Designing a minibinder for a response regulatory domain

How does a small protein cover exposed oily side chains when charged ones lie all around them? Burying hydrophobic surface is favorable, but taking water away from a charge is costly unless a polar partner replaces it. This is the problem posed by a site on a response regulatory domain-containing protein from Methylobacteriaceae.

Target sequence: MTDAPNAKTALVVEDEMLFRLEVRDLLEAEGYAVVEAGNAAQALERLDEGVVLVVTDVRMPGSMDGLALAREVTRRRTDVAVVVVSAQMTPRPGDLPEHVPFVERPFLEKGFHAALDRAEAARTTRR

Starting binder, 79 residues: SSEDEEKIRRLKKLFRSFIAELESIYRYAGRFTDEEIKELLKRFIRRFIRAIILILGGDDGDDEELLEFLFELFDELLD

Predicted starting complex, target first:
Amino acid sequence: MTDAPNAKTALVVEDEMLFRLEVRDLLEAEGYAVVEAGNAAQALERLDEGVVLVVTDVRMPGSMDGLALAREVTRRRTDVAVVVVSAQMTPRPGDLPEHVPFVERPFLEKGFHAALDRAEAARTTRR
Amino acid sequence: SSEDEEKIRRLKKLFRSFIAELESIYRYAGRFTDEEIKELLKRFIRRFIRAIILILGGDDGDDEELLEFLFELFDELLD
């Protein structure tokens, strides 16, 4: 990819199609190439070296929820920004790694972008 | 056919999600101005239409023209 910026890849983790498309649309508008996963296990399989951002919903089918996924991604990849989307609860202190923002639903585009900025700032500080 | 049964199952799940999202927007409407509610609804409707097309059309880009047509129709109705 010598003539164009490298695509930045975001992994969107959400089992509900409507919510997944919402996040996908917002991330594509920000220039991300988007990879989707319907649960945490699939997300971990798709966490390739090109992924720089994970956006996950808290509630998902399976044995691992989005809070656990956020912790696991942060543990495995300090070079990956993480954003958590929450519908019905504010994560408690300690539920999320430090500097992992959350976004409550329903959310405005500006609220989502603010969370992306915070997650990206935390990622670049850790280089 | 079993393909049609799967599409119906996915559409039913999609409609449940559609209703749940509308209820959420209504429940939390007090957090937002009228213009912000409009933004939420327009983005939500666009996603719903796209999801229907993806479930029914499956695997090609021919549905992009249909999506644009349906979105333009809804956009006029919301304005």

One target helix displays Met17, Leu18, Phe19, Leu21 and Leu26 beside acidic Glu22 and Asp25. A nearby loop offers Pro106, Phe107 and Leu108, flanked by more charges. The binder meets them with two helices. All structures and binding changes here are computed predictions, not measurements. Each mutant carries replacements in the parent sequence, meaning the best binder so far.

1. What happens on changing glutamate 21 to aspartate in the binder's first helix? Result: Predicted affinity is about the same, and the parent sequence stays. Glutamate rests against target Phe19, near the like charge of Glu22. The shorter aspartate instead forms a salt bridge with target Arg105, while binder Arg47 loses a backbone hydrogen bond. These gains and losses may cancel.

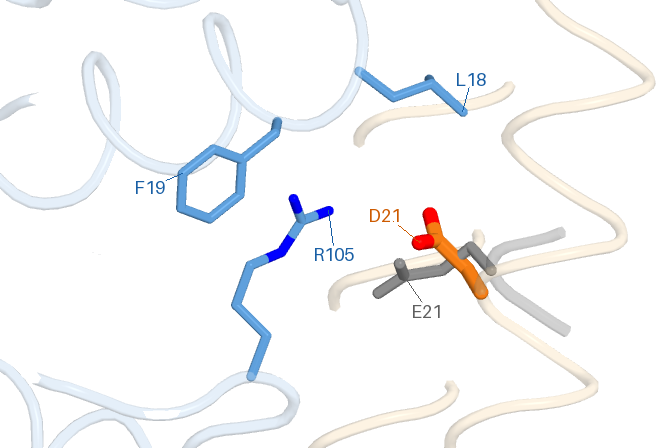
Glutamate 21 to aspartate, with the old side chain gray, the new one orange, and target Leu18, Phe19 and Arg105 blue. These views use one predicted model apiece and draw its polar contacts as dashes; some don't hold up in repeat predictions, and the text doesn't count them.

2. What about leucine 14 to methionine, glutamate 36 to proline, arginine 43 to glutamate and arginine 47 to histidine? Result: Predicted affinity decreases sharply, and the mutant is dropped. It cannot be placed reliably on the target. In the parent, both arginines pair with target Glu22, and Glu36 with target Lys110. Losing those pairs could hurt, as could a proline within the second helix.

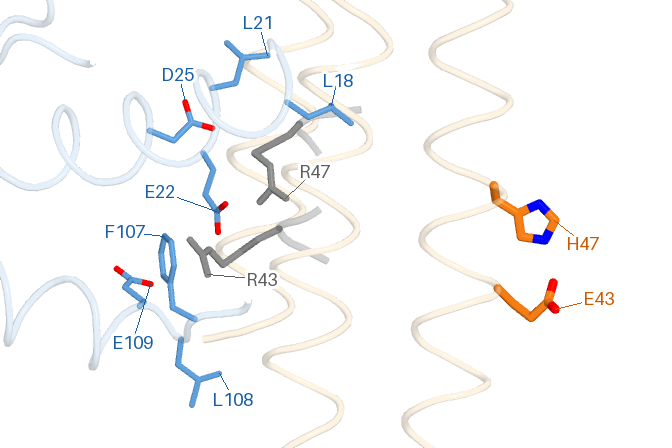
Arginine 47 to histidine and arginine 43 to glutamate, overlaid on the parent pose near target Leu18, Glu22 and Phe107.

3. How does the binder respond to serine 17 to asparagine, phenylalanine 44 to tryptophan, arginine 50 to lysine and isoleucine 55 to valine? Result: Modelled binding hardly moves, so none is kept. Asn17 preserves a hydrogen bond to target Glu16, and Lys50 a salt bridge to target Asp25. Tryptophan gains packing on target Leu18 and Phe19, perhaps offset by the smaller valine only grazing target Met17.

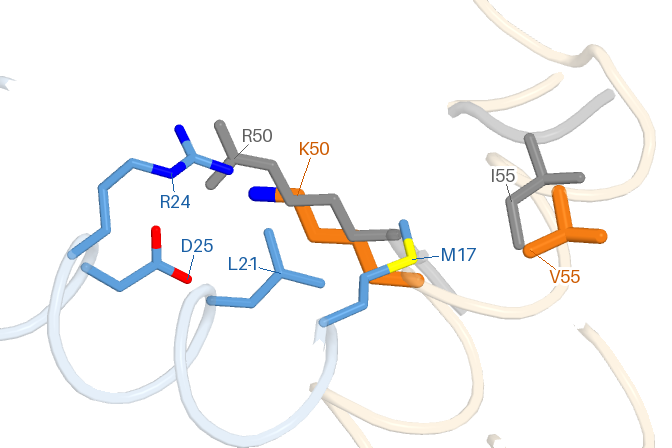
Arginine 50 to lysine and isoleucine 55 to valine, with target Met17, Leu21 and Asp25.

4. What does arginine 47 to serine do in the second helix? Result: Predicted affinity increases, and this becomes the parent sequence. Arginine lies across target Leu18, Leu21 and Glu22, with a backbone hydrogen bond and a salt bridge, whereas serine simply touches Glu22. Meanwhile, binder Ile25, Glu39 and Arg43 gain packing on target Pro106, Leu108 and Glu22, respectively. Removing bulk may let the surrounding surfaces fit better.

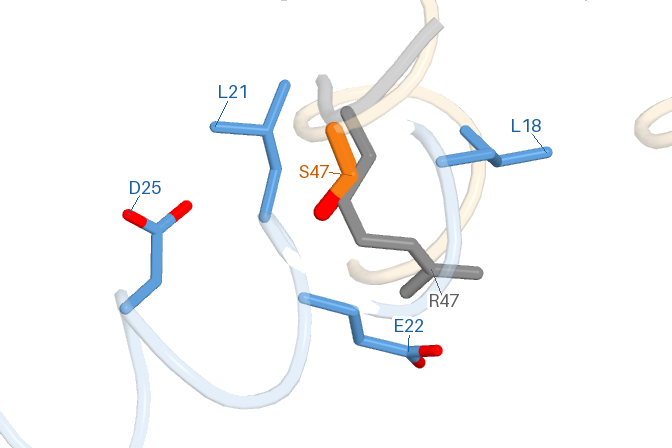
Arginine 47 to serine, with target Leu18, Leu21 and Glu22.

5. What follows from glutamate 21 to isoleucine, phenylalanine 32 to tyrosine, phenylalanine 48 to tyrosine and alanine 51 to valine? Result: The mutant is less likely to bind, by the model, and is set aside. In the binder's loop, Tyr32 trades packing on target Pro106 for a backbone hydrogen bond. Val51 reaches more of the target helix, but binder residues 47, 48, 54 and 55 lose packing there, which may outweigh that gain.

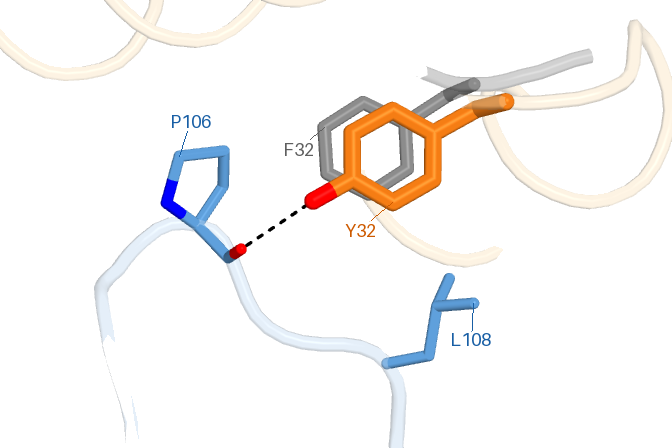
Phenylalanine 32 to tyrosine, with target Pro106 and Leu108.

6. How do glutamate 36 to leucine, glutamate 39 to isoleucine, phenylalanine 44 to leucine and serine 47 to asparagine fare? Result: There is a large decrease in predicted affinity, and the parent stays. No dependable bound structure emerges for this second-helix mutant. Oily side chains cannot reproduce the glutamates' polar bonds to target Lys110 and the Glu109 backbone, but no single replacement can be blamed.

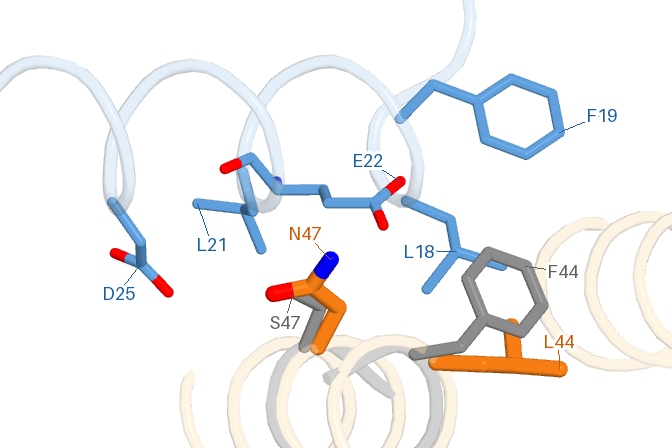
Serine 47 to asparagine and phenylalanine 44 to leucine, overlaid on the parent pose near target Leu18, Phe19 and Glu22.

7. What comes of phenylalanine 18 to tryptophan, glutamate 21 to valine, glutamate 39 to leucine and phenylalanine 44 to asparagine? Result: Predicted affinity holds roughly level, and the parent is retained. Val21 still meets target Phe19, but Trp18 and Asn44 only brush target Leu18, and position 39 lets go of target Leu108 and Glu109. The contacts do not explain why these losses cost so little.

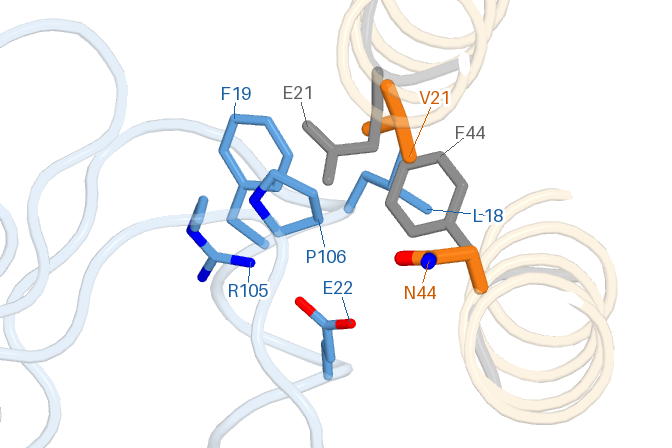
Glutamate 21 to valine and phenylalanine 44 to asparagine, with target Leu18 and Phe19.

8. What is the effect of tyrosine 28 to lysine, glutamate 36 to valine, arginine 43 to tryptophan and leucine 54 to methionine? Result: Predicted affinity decreases, so these are discarded. Lys28 gains a salt bridge to target Glu104. However, Val36 cannot pair with target Lys110, and Trp43 lacks arginine's bonds to target Glu22 and the Phe107 backbone. Both still pack, suggesting that packing alone is a poor substitute here.

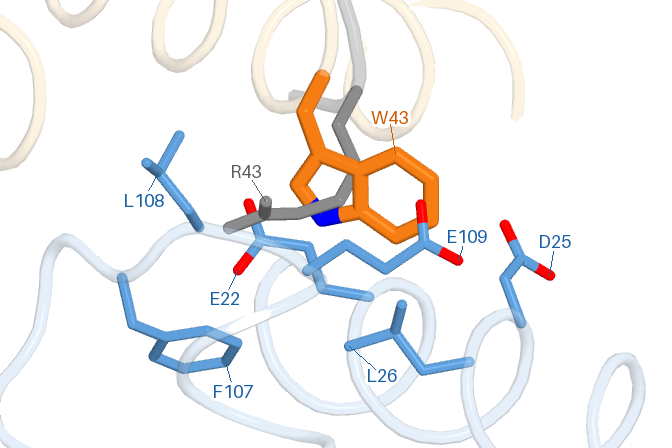
Arginine 43 to tryptophan, with target Glu22, Asp25, Leu26 and Phe107.

9. What about lysine 13 to leucine, glutamate 36 to lysine, glutamate 39 to isoleucine and arginine 43 to threonine? Result: By the model, this mutant is far less likely to bind, and it is dropped. Its position on the target is uncertain. In the parent's arrangement, Lys36 would face the like charge of target Lys110, and Thr43 would probably be too short to span target Glu22 and Phe107.

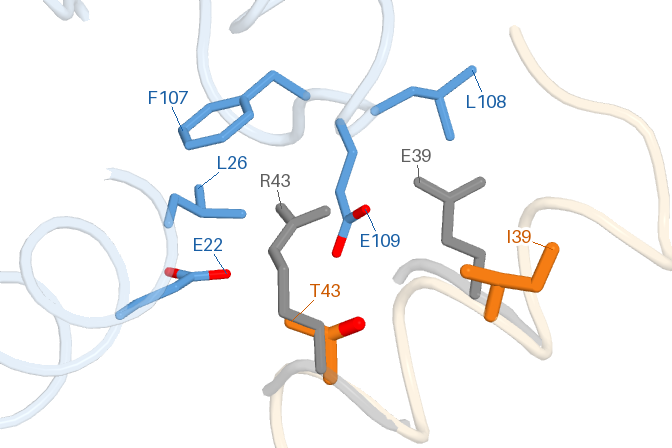
Arginine 43 to threonine and glutamate 39 to isoleucine, overlaid on the parent pose near target Glu22, Phe107 and Glu109.

10. Where do serine 17 to glutamine, glutamate 21 to arginine, arginine 50 to lysine and leucine 54 to isoleucine lead? Result: Predicted affinity is essentially unchanged, as is the choice of parent. Gln17 hydrogen-bonds to the backbone of target Leu18. Arg21 pairs with target Glu22 but approaches target Arg105, so attraction may be balanced by repulsion. Lys50 and Ile54 keep their predecessors' partners.

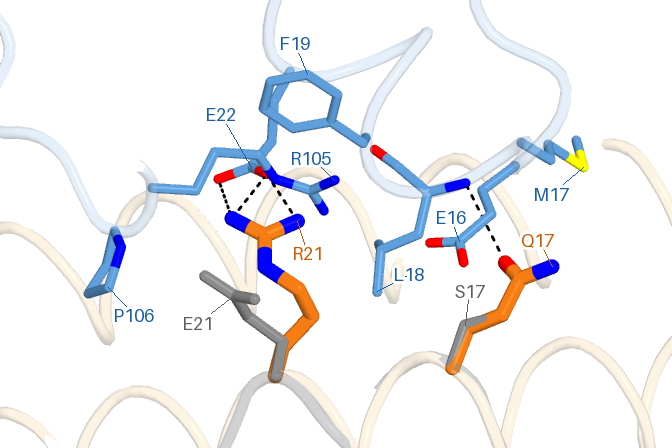
Glutamate 21 to arginine and serine 17 to glutamine, with target Glu16, Leu18, Glu22 and Arg105.

11. What happens with serine 17 to glutamate, tyrosine 28 to asparagine, lysine 42 to arginine and arginine 50 to lysine? Result: The mutant is more likely to bind, by the model, and becomes the parent sequence. Despite the nearby charge of target Glu16, binder Glu17 hydrogen-bonds to the backbone of target Met17 and Leu18. These begin a helix, where free amide groups suit a carboxylate. Asn28 and Lys50 keep the earlier contacts, and Arg42 has no lasting one. Binder Glu21 and Arg31 also gain bonds to target Arg105 and Pro106, so the credit cannot be assigned.

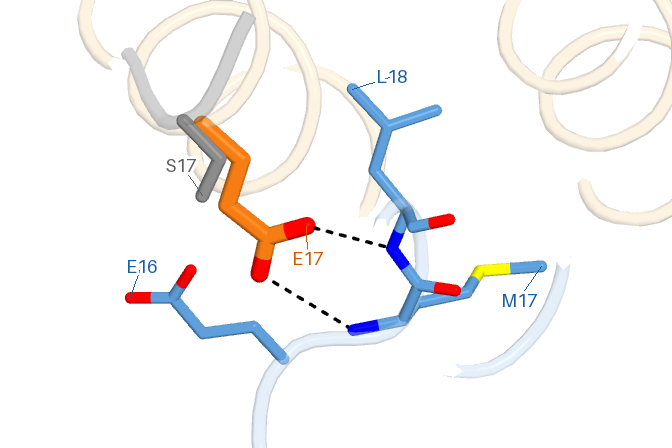
Serine 17 to glutamate, with target Glu16, Met17 and Leu18.

12. How do glutamate 21 to asparagine, phenylalanine 32 to isoleucine, arginine 43 to histidine and alanine 51 to asparagine perform? Result: Predicted affinity decreases steeply, and the parent stays. The model finds no convincing placement. Possible costs include losing the salt bridge to target Arg105, shortening the reach toward target Phe107 and setting a polar amide against target Met17.

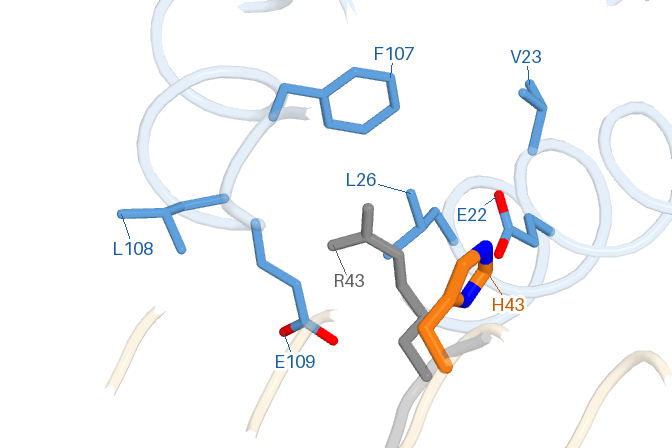
Arginine 43 to histidine, overlaid on the parent pose near target Glu22, Leu26 and Phe107.

13. What does glutamate 36 to tyrosine do alone? Result: The mutant is much less likely to bind, by the model, and is not kept. Early in the second helix, glutamate lies against target Leu108 and pairs with Lys110. Tyrosine meets target Phe107 instead. Binder Phe32 also loses target Pro106 and Leu108, and binder Arg31 loses its backbone hydrogen bond. This one replacement appears to unsettle the neighboring interface.

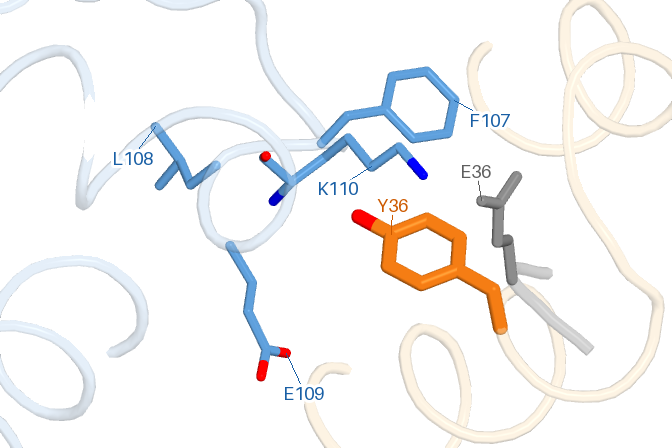
Glutamate 36 to tyrosine, with target Phe107, Leu108 and Lys110.

14. What if the first helix takes leucine 14 to isoleucine, glutamate 17 to leucine, glutamate 21 to tyrosine and arginine 31 to valine? Result: Predicted affinity decreases, leaving the parent in place. Leu17 and Tyr21 find packing, but the bonds to target Arg105 and to the backbone of Met17, Leu18 and Pro106 disappear. Ile14 scarcely reaches target Leu18. The added hydrophobic surface seems not to repay these losses.

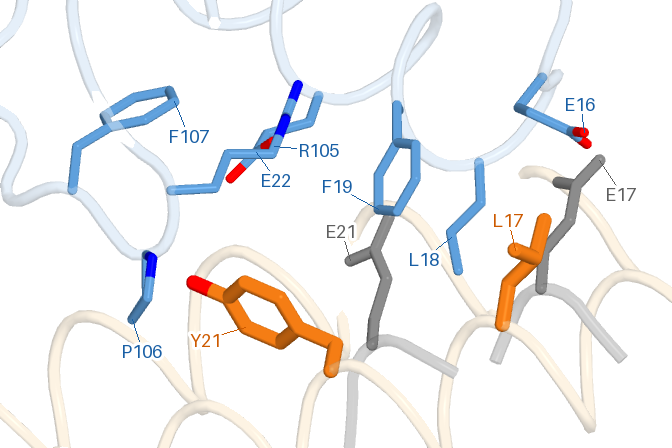
Glutamate 17 to leucine and glutamate 21 to tyrosine, with target Glu16, Phe19, Arg105 and Pro106.

15. What follows from glutamate 17 to aspartate, phenylalanine 18 to tryptophan, arginine 31 to glutamine and arginine 43 to glutamine? Result: Predicted affinity decreases greatly, and the mutant is set aside. Trp18 gains packing on target Leu18, but Asp17, Gln31 and Gln43 all lose their predecessors' hydrogen bonds to the target backbone. Each is polar but shorter than before, suggesting that reach matters too.

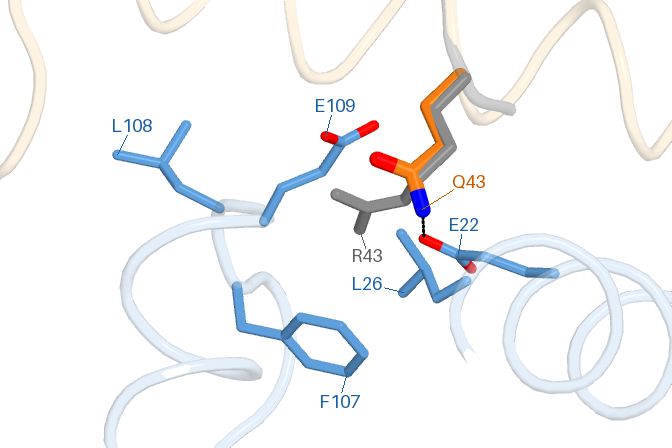
Arginine 43 to glutamine, with target Glu22, Leu26, Phe107 and Glu109.

16. How does leucine 54 to isoleucine fare alone? Result: Modelled binding is much the same, so leucine stays. Both isomers rest on target Met17 and Leu21 from the far end of the second helix, where the position of the branch seems to matter little.

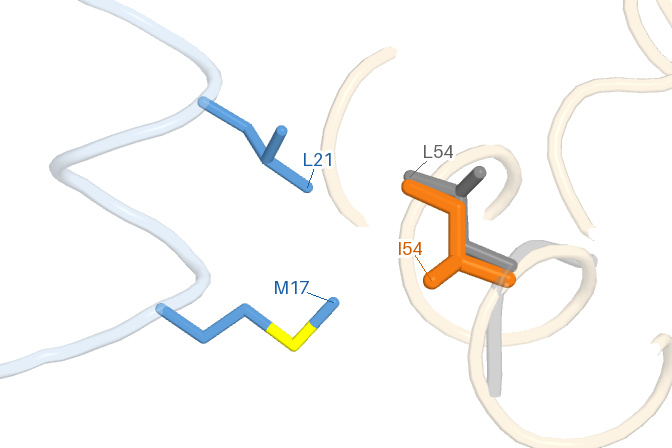
Leucine 54 to isoleucine, with target Met17 and Leu21.

17. What comes of glutamate 17 to arginine, phenylalanine 44 to tryptophan, phenylalanine 48 to tryptophan and isoleucine 55 to leucine? Result: Binding is less likely, by the model, and the parent is retained. Arg17 pairs with target Glu16 but gives up the backbone hydrogen bonds. Both tryptophans contact target Leu18, while Leu55 loses target Met17 and binder Glu21 loses its bridge to Arg105. Resolving a charge conflict apparently does not compensate.

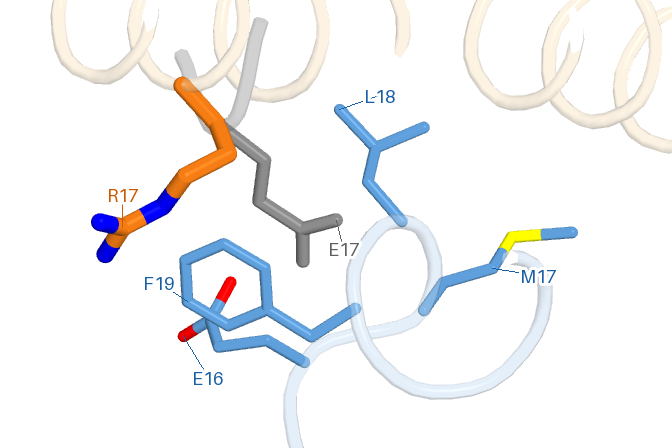
Glutamate 17 to arginine, with target Glu16, Met17, Leu18 and Phe19.

18. What about arginine 10 to lysine, phenylalanine 44 to leucine, arginine 46 to lysine and alanine 51 to methionine? Result: Predicted affinity increases, and all are carried forward. Alanine touches only target Met17, whereas the long, flexible methionine also reaches target Leu21. Leu44 keeps contact with target Leu18, and the new lysines hardly engage. Target Met17 gains binder Lys13 as a neighbor and loses Leu54. Better coverage by Met51 is a plausible cause, though it is not tested alone.

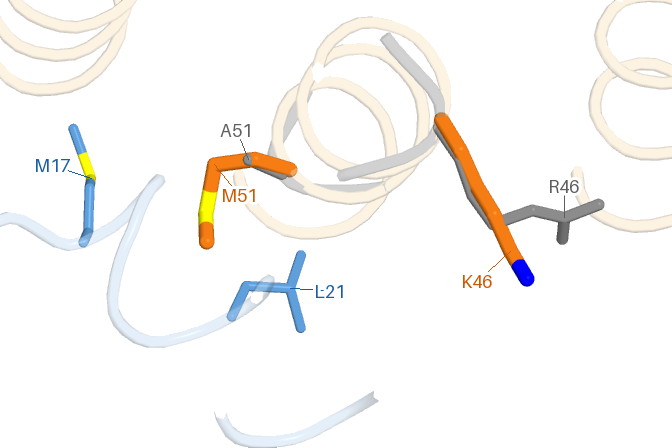
Alanine 51 to methionine and arginine 46 to lysine, with target Met17 and Leu21.

Mutant 18 is the best design overall, combining its replacements with those of mutants 4 and 11. Its interface is confidently modelled, and its predicted affinity is far above that of the starting binder.

Final sequence: SSEDEEKIRKLKKLFREFIAELESIYRNAGRFTDEEIKELLRRLIKSFIKMIILILGGDDGDDEELLEFLFELFDELLD

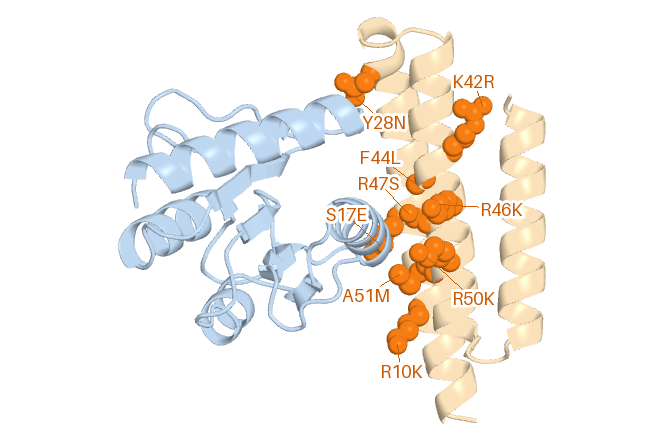
The whole final complex, with the target pale blue, the binder pale orange and side chains that differ from the start as orange spheres.

What, then, does this target want? The predictions favor hydrophobic cover for both oily patches. Binder Leu14, Phe18 and Leu44 gather around target Leu18, while binder Met51 and Ile55 cover target Met17, with Met51 extending to Leu21. Binder Ile25, Phe32 and Leu40 lie against the target loop from Pro106 to Leu108.

They also favor long polar side chains that reach the target backbone: binder Glu17 at the start of the target helix, and binder Arg31 and Arg43 at the loop. Binder Glu21, Arg43 and Lys50 complement target Arg105, Glu22 and Asp25, respectively. Single replacements give the clearest guidance, supporting a small serine at binder position 47, glutamate over tyrosine at 36, either acid at 21, and leucine or isoleucine at 54.

The predictions argue against replacing binder Glu36 or Arg43, since every mutant that does so fares worse, although Arg43 is never changed alone. They also discourage arginine's bulk at position 47, and exchanging the backbone bonds of Glu17 for extra packing or a salt bridge.